Nanobody mutations at the surface of a cytochrome c

The target is a cytochrome c from Gammaproteobacteria, possibly one domain of a larger protein. The binder is a nanobody with three binding loops, CDR1, CDR2 and CDR3.

Target sequence: MPAGRPFSMESLMRGARLYQEQCAQCHGPDAQGHPDWQNPQVTAAPPLNGTGNEWKRTKAELLNAILNGVTRDGVPVMPAWKGRLTQQEAEDVIAWFQALWPVDVYEKWHKANADAPTAPRS

Starting nanobody: QVQLVESGGGLVQAGGSLKVSCAASGRLILLYTMAWFRQAPGKEREFVSGIRLFGGAKYADSVKGRFTISRDNTKNTVSLQMDSLKPEDTAVYYCAALRKPMTISPDEEEYDYWGQGTQVTVSS

Folding the sequences together gives this model.
């Protein structure tokens, strides 16, 4: 089946605005990541535009990172947005930065994500 | 991959106005900064104007105050309104797209997609 764009224009527009308001300060306005993101001595946000490693995460993993935050070795490295963004709003953010991914990267992610667990549990 | 098609070029007398438009297909322009470049005969291609995803435009000094860039993310188009045209504005005008939706660059080498251009000729 050809993979069309899986997201509505309304979802992408909401995601773009929410990303700039909530995420861009750390991940960059073009989702390019903090310049120091590959330095293990610095807590720095990785790219979300498909050039780092975040395209290798399932949708459930991306959603969990946004809603519940990320802690590494007991140290919070990304805050939680649960209570500030709804699940739909977090999904809209994901949709927007995934749309920046190269087509082949997105298609590979989409196939692997669809072939893994059939649906995320709520 | 986005395809860009310019239209609206033509012949106009000095002091006149013309609007060129760029229609995008394949992908939504809400993923891109959009820009216009132009190339006059015998000259290097130069930046004219750019516009970020949610607005916020930049203009080359030579066109500031006379040209207005706009985009319509729902219609997937970008336009350049050109007023007070001068013979020096004669050029092929190119639409370009950059997959950095919030960054305007005057450097043509940064742009990922290009249209084929539309001729604008301003007579004295």
């Amino acid at each position: 089946m050809p993979a069309g764009r899986p997201f509505s224009m309304e979802s992408l527009m909401r995601g773009a605005r929410l990303y700039q308001e909530q995420c861009a300060q750390c991940h960059g306005p073009d989702a390019q990541g903090h310049p120091d993101w590959q330095n293990p001595q610095v807590t720095a946000a990785p790219p979300l535009n498909g050039t780092g490693n975040e395209w290798k995460r399932t949708k459930a993993e991306l959603l969990n990172a946004i809603l519940n935050g990320v802690t590494r070795d007991g140290v919070p490295v990304m805050p939680a947005w649960k209570g500030r963004l709804t699940q739909q709003e977090a999904e809209d953010v994901i949709a927007w930065f995934q749309a920046l991914w190269p087509v082949d990267v997105y298609e590979k992610w989409h196939k692997a994500n669809a072939d893994a667990p059939t649906a995320p549990r709520s | 991959q986005v395809q860009l098609v310019e239209s609206g070029g033509g012949l106009v007398q000095a002091g006149g106005s013309l609007k060129v438009s760029c229609a995008a297909s394949g992908r939504l322009i809400l993923l891109y900064t959009m820009a216009w470049f132009r190339q006059a005969p015998g000259k290097e291609r130069e930046f004219v104007s750019g516009i970020r995803l949610f607005g916020g435009a930049k203009y080359a000094d030579s066109v500031k105050g006379r040209f207005t860039i706009s985009r319509d993310n729902t219609k997937n188009t970008v336009s350049l309104q050109m007023d007070s045209l001068k013979p020096e504005d004669t050029a092929v005008y190119y639409c370009a797209a950059l997959r950095k939706p919030m960054t305007i660059s005057p450097d043509e080498e940064e742009y990922d997609y290009w249209g084929q251009g539309t001729q604008v000729t301003v007579s004295s």

Numbering runs sequentially along each chain, with no antibody scheme. The target site combines helical residues (Met9, Leu12, Met13, Ala16, Arg17, Gln20, Trp96, Ala99 and Leu100) with loop residues (Arg5, Pro29 and Asp30). All structures and binding outcomes here are computed estimates, and none has been measured.

Each round mutates the working design, meaning the best nanobody so far, and is judged against it.

Round 1. Is this binder improved by M102V in CDR3? Result: It appears not; predicted binding worsens. The binder's Met102 rests against the target's Gln20 and Pro29, and its backbone hydrogen-bonds to target Asp30. With valine, no reliable pose emerges. A short, branched side chain may be unable to fit where flexible methionine does.

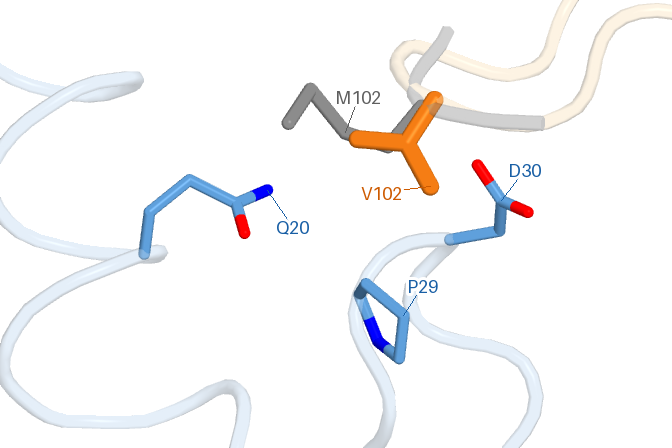
M102V beside target Gln20, Pro29 and Asp30, with the old side chain gray, the new one orange and target residues blue. The close-ups each come from a single predicted structure, whose polar contacts are dashed; the description keeps to bonds found in a majority of the models.

Round 2. Could P101R in CDR3 weaken the interaction with the target? Result: Yes, it is predicted to weaken it greatly. The binder's Pro101 nestles against target Asp30, Trp96 and Leu100, whereas the arginine variant cannot be placed with confidence. Proline's compact ring probably both fits this partly hydrophobic spot and steadies the loop.

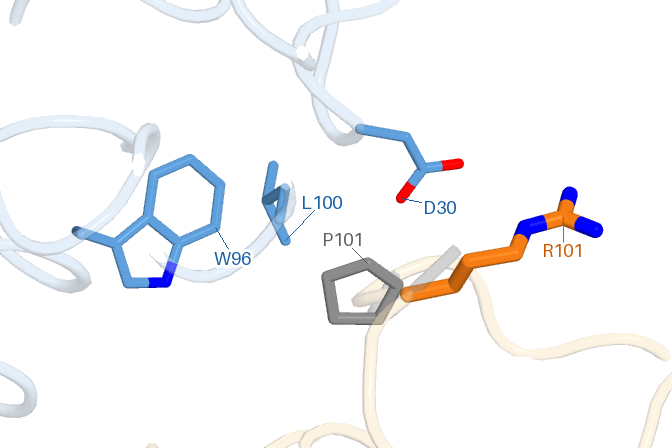
P101R beside target Asp30, Trp96 and Leu100.

Round 3. Does K100N in CDR3 weaken or strengthen binding to the target? Result: It weakens predicted binding sharply. The binder's Lys100 lies against target Asp30, and asparagine leaves no dependable pose. Lysine's reach, its positive charge near an acidic residue, or both may matter.

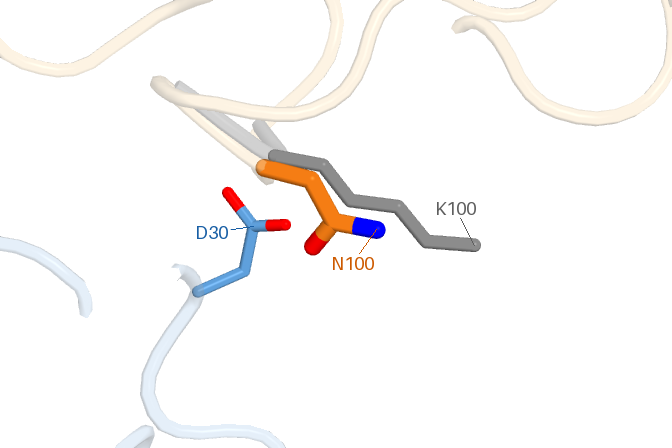
K100N beside target Asp30.

Round 4. Does the M102L variant still hold onto the target as well as before? Result: No, it is predicted to hold on far less well. Met102's contacts with target Gln20, Pro29 and Asp30 again give way to an uncertain pose. Leucine is hydrophobic and close to methionine in size, which suggests that shape matters here.

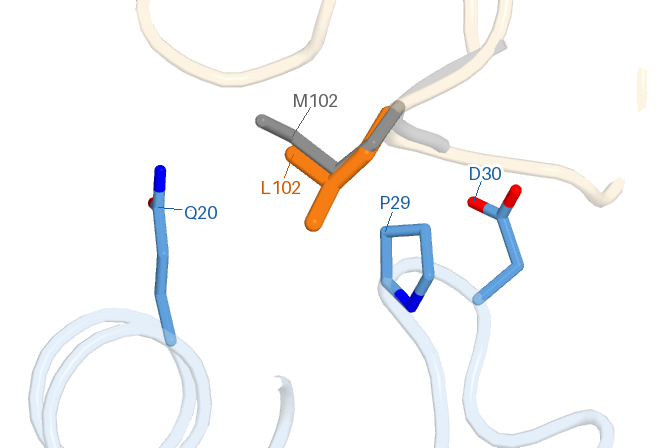
M102L beside target Gln20, Pro29 and Asp30.

Round 5. Is this binder improved by L28P in CDR1? Result: It appears so; predicted binding strengthens. The binder's Leu28 only grazes target Met9 and Leu12, while proline settles against Met9. Its nonpolar ring suits that neighbor and may also stiffen the loop. L28P joins the working design.

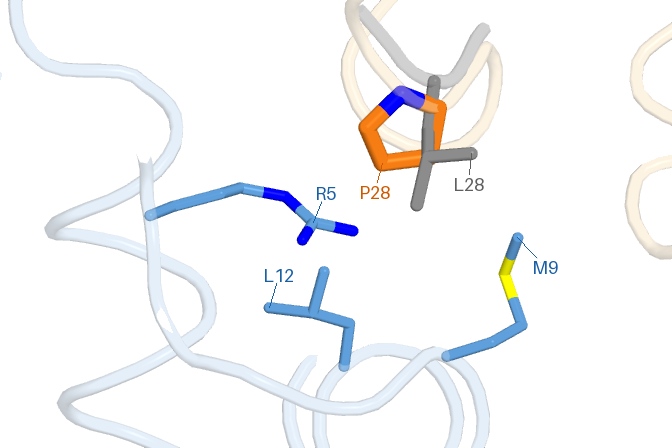
L28P beside target Arg5, Met9 and Leu12.

Round 6. Could R27V in CDR1 weaken the interaction with the target? Result: Unlikely; predicted binding stays similar. The binder's Arg27 hydrogen-bonds to the backbone of target Ala99, but also lies against target Arg5, another positive charge. Valine makes no lasting contact, so losing the bond and relieving the repulsion may roughly cancel. The working design keeps Arg27.

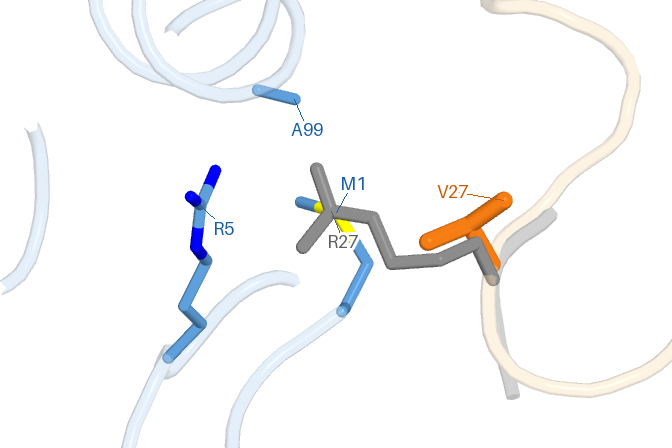
R27V with target Met1, Arg5 and Ala99.

Round 7. Does L30D in CDR1 weaken or strengthen binding to the target? Result: It weakens modelled binding severely. The binder's Leu30 sits against target Leu12 and Met13, and the aspartate variant finds no trustworthy pose. Pressing a charged group into this oily patch would likely cost it water without supplying a partner.

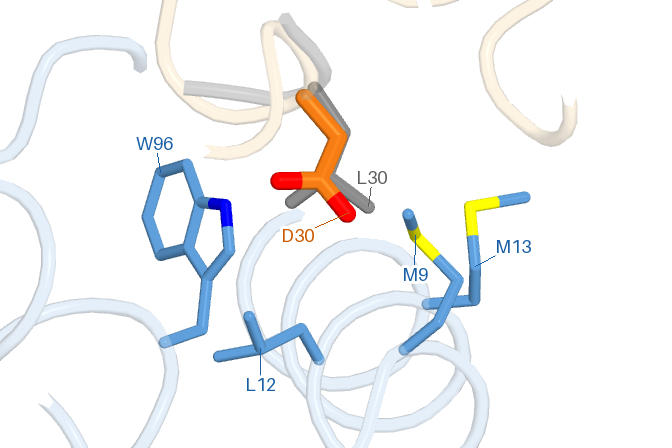
L30D, laid onto the earlier design's pose, with target Met9, Leu12, Met13 and Trp96.

Round 8. Does the T103N variant, altered in CDR3, still hold onto the target as well as before? Result: No, it is expected to hold on less well. The binder's Thr103 hydrogen-bonds to target Asp30, which asparagine scarcely brushes. The binder's Met102 gains contact with target Gln20 in this comparison, but that apparently does not compensate. Threonine's hydroxyl seems better placed for the bond than a longer amide.

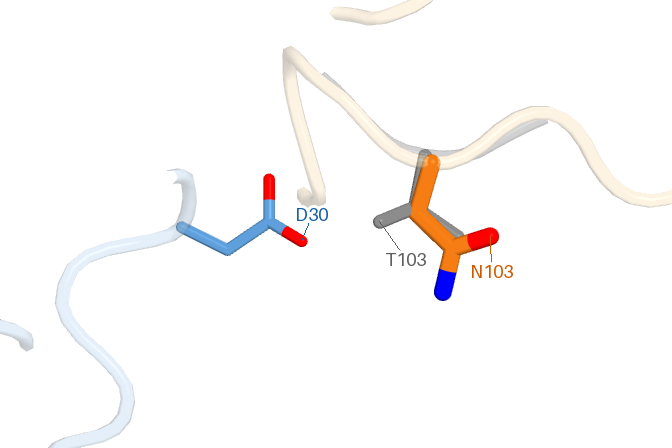
T103N beside target Asp30.

Round 9. Is this binder improved by R99Q in CDR3? Result: It appears so; computed binding improves. The binder's Arg99 makes only glancing contact with target Leu100 and Pro102. Glutamine leans on that leucine and hydrogen-bonds to its backbone. A shorter, neutral side chain plausibly suits a spot offering both a nonpolar surface and a backbone partner. R99Q is carried forward.

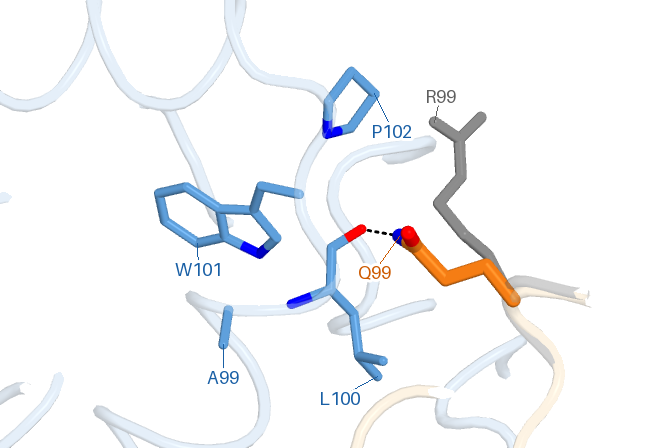
R99Q beside target Ala99, Leu100, Trp101 and Pro102.

Round 10. Could L53M in CDR2 weaken the interaction with the target? Result: Unlikely; it is predicted to strengthen it. In the working design, the binder's Leu53 hardly reaches target Ala16 and Trp96. Methionine fits against both and against target Gln20, although the binder's Phe54 loses its own Gln20 contact. The longer, unbranched side chain probably fills the space more fully. L53M joins the working design.

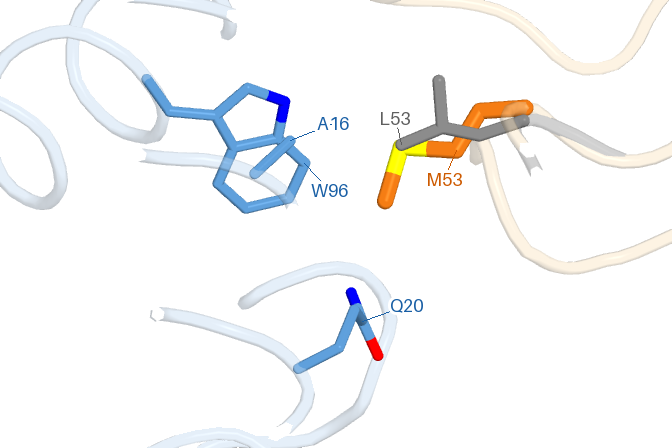
L53M beside target Ala16, Gln20 and Trp96.

Round 11. Does M102F in CDR3 weaken or strengthen binding to the target? Result: It weakens predicted binding greatly. Phenylalanine keeps methionine's contacts with target Gln20 and Pro29 and the backbone bond to Asp30, and even reaches target Trp96. Elsewhere, however, the binder's Pro28 loses target Met9, its Leu31 loses target Leu100, and its Met53 loses target Gln20. The rigid ring may fit locally only by disturbing the wider interface.

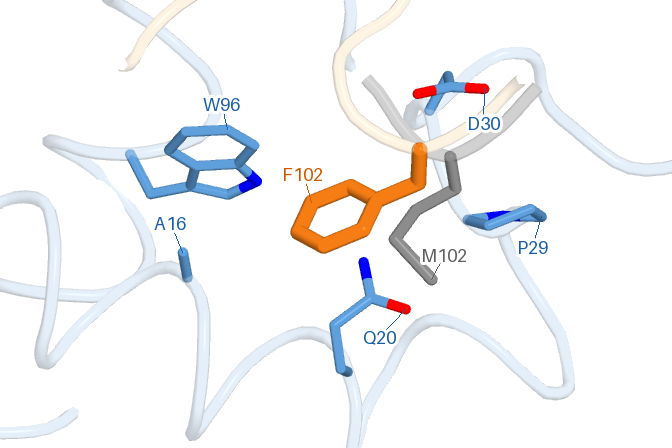
M102F with target Ala16, Gln20, Pro29, Asp30 and Trp96.

Round 12. Does the L31H variant, altered in CDR1, still hold onto the target as well as before? Result: No, its predicted hold is much weaker. The binder's Leu31 lies against target Ala99 and Leu100, while histidine yields no convincing pose. A flat, polar ring is probably a poor match for these aliphatic neighbors.

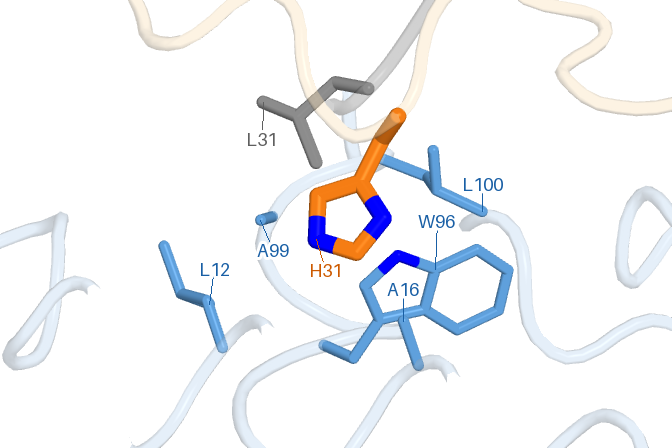
L31H, laid onto the earlier design's pose, with target Leu12, Ala16, Trp96, Ala99 and Leu100.

Round 13. Is this binder improved by M102Y in CDR3? Result: It appears not; predicted binding worsens sharply. Tyrosine retains the contact with target Pro29 and the backbone bond to Asp30, but lacks methionine's contact with target Gln20. That loss alone hardly explains so large a drop. Since valine, leucine and phenylalanine also fare worse, the position seems to need a slender, flexible side chain.

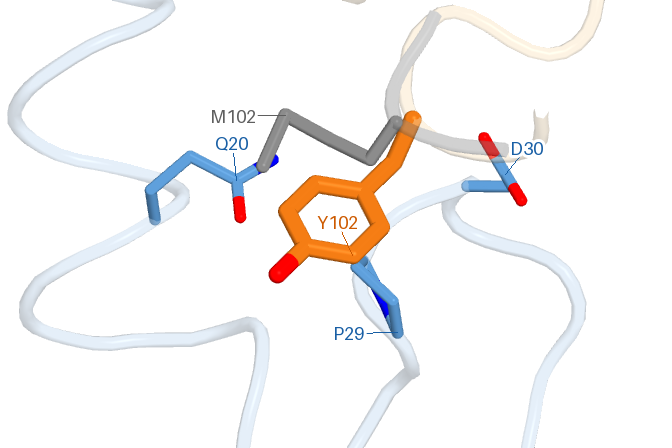
M102Y beside target Gln20, Pro29 and Asp30.

Round 14. Could T103K in CDR3 weaken the interaction with the target? Result: Yes, the prediction is that it weakens it. The hydrogen bond from the binder's Thr103 to target Asp30 disappears, and lysine barely meets that aspartate despite its opposite charge. As with asparagine, the likely lesson is that a polar group must be correctly positioned to help.

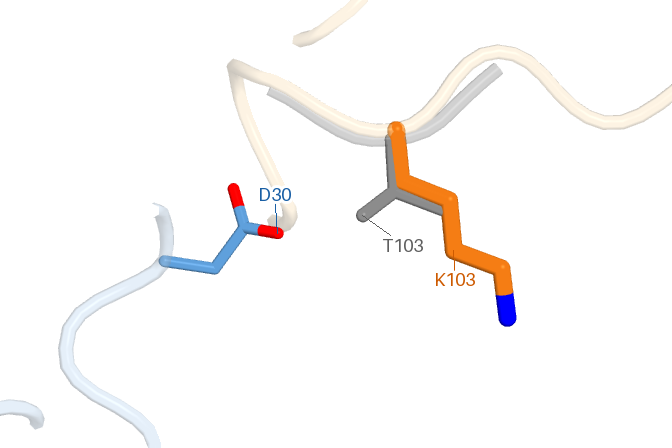
T103K beside target Asp30.

Round 15. Does F54Q in CDR2 weaken or strengthen binding to the target? Result: It weakens computed binding considerably. The binder's Phe54 covers target Ala16 and Arg17, whereas glutamine only skims these and target Gln20. A broad aromatic face can lie along an arginine side chain and shield an alanine, which a narrow, polar amide presumably does poorly.

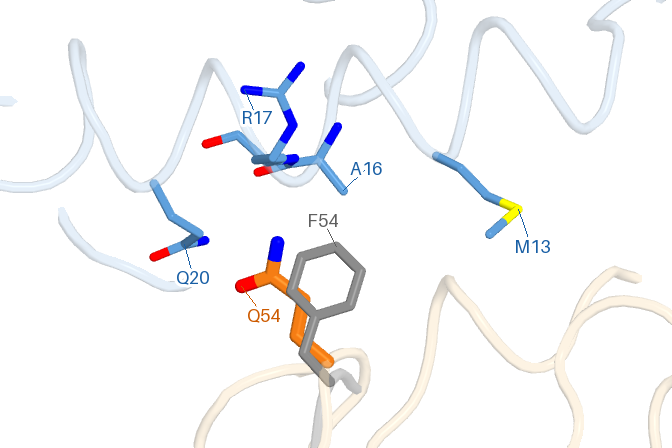
F54Q with target Met13, Ala16, Arg17 and Gln20.

Round 16. Does the P101Q variant, altered in CDR3, still hold onto the target as well as before? Result: No, it is modelled to hold on less well. Glutamine keeps proline's contacts with target Trp96 and Leu100, and trades close packing against target Asp30 for a backbone hydrogen bond to it. The binder's Leu30 and Leu31 both gain target Trp96, though Leu31 loses target Leu100. These contacts do not clearly explain the decline; as with arginine, losing proline's rigidity may be responsible.

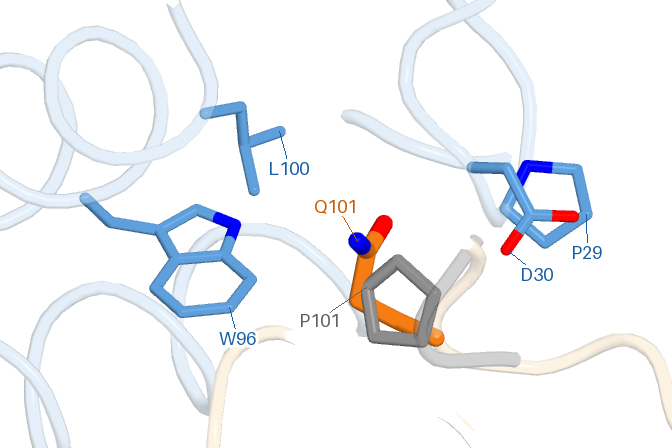
P101Q beside target Pro29, Asp30, Trp96 and Leu100.

Round 17. Is this binder improved by L31F in CDR1? Result: It appears not; predicted binding falls steeply. Phenylalanine keeps leucine's contact with target Ala99 and adds target Leu12 and Trp96, while the binder's Leu30 gains target Met9. Yet the contact with target Leu100 is lost. The added contacts leave the steep drop hard to explain, but together with histidine, the result suggests that rings fit poorly here.

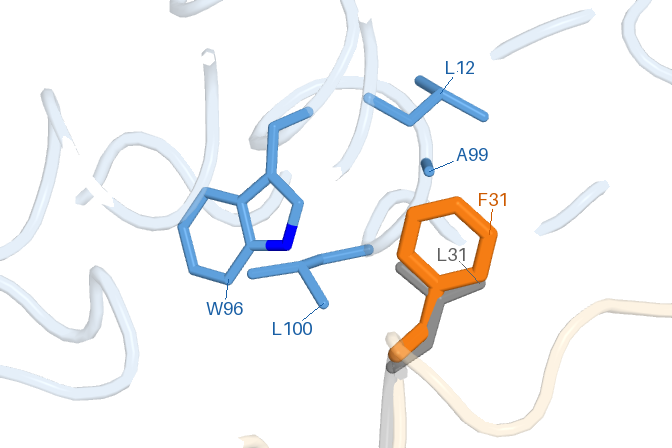
L31F beside target Leu12, Trp96, Ala99 and Leu100.

The best design overall carries L28P, L53M and R99Q. It is predicted to bind far better than the starting nanobody, and its modelled interface is moderately confident.

Final nanobody: QVQLVESGGGLVQAGGSLKVSCAASGRPILLYTMAWFRQAPGKEREFVSGIRMFGGAKYADSVKGRFTISRDNTKNTVSLQMDSLKPEDTAVYYCAALQKPMTISPDEEEYDYWGQGTQVTVSS

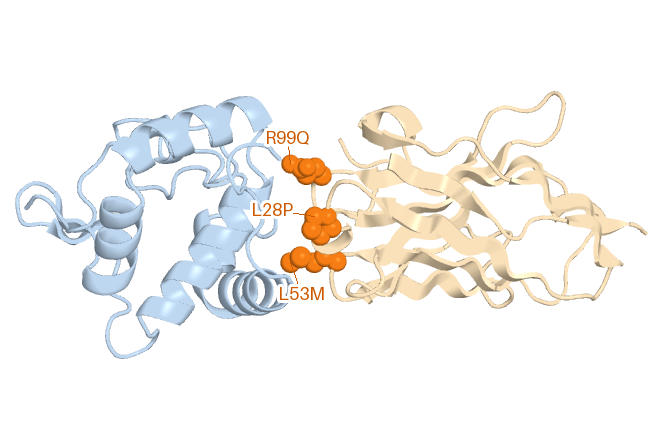
The whole final complex, with the target pale blue, the binder pale orange and side chains that differ from the start as orange spheres.

On the target's helices, the predictions favor closely fitted nonpolar side chains. In CDR1, that means Pro28 against target Met9, Leu30 against target Leu12 and Met13, and Leu31 against target Ala99 and Leu100. In CDR2, it means flexible Met53 reaching target Ala16, Gln20 and Trp96, with aromatic Phe54 over target Ala16 and Arg17. In CDR3, neutral Gln99 is favored for its hydrogen bond to the backbone of target Leu100. All three gains come where a marginal contact becomes a firm one.

Around target Asp30, the predictions favor leaving the binder's CDR3 run intact: long, positive Lys100, rigid Pro101, slender Met102 and hydrogen-bonding Thr103. They disfavor every replacement tried there, including branched or aromatic side chains at 102 and longer polar ones at 103. Elsewhere on the binder, position 27 accepts arginine or valine, while the changes to avoid are a negative charge at 30, a ring at 31 and a polar amide at 54. Touching more target residues is not enough; the predictions favor side chains whose shape fits the site.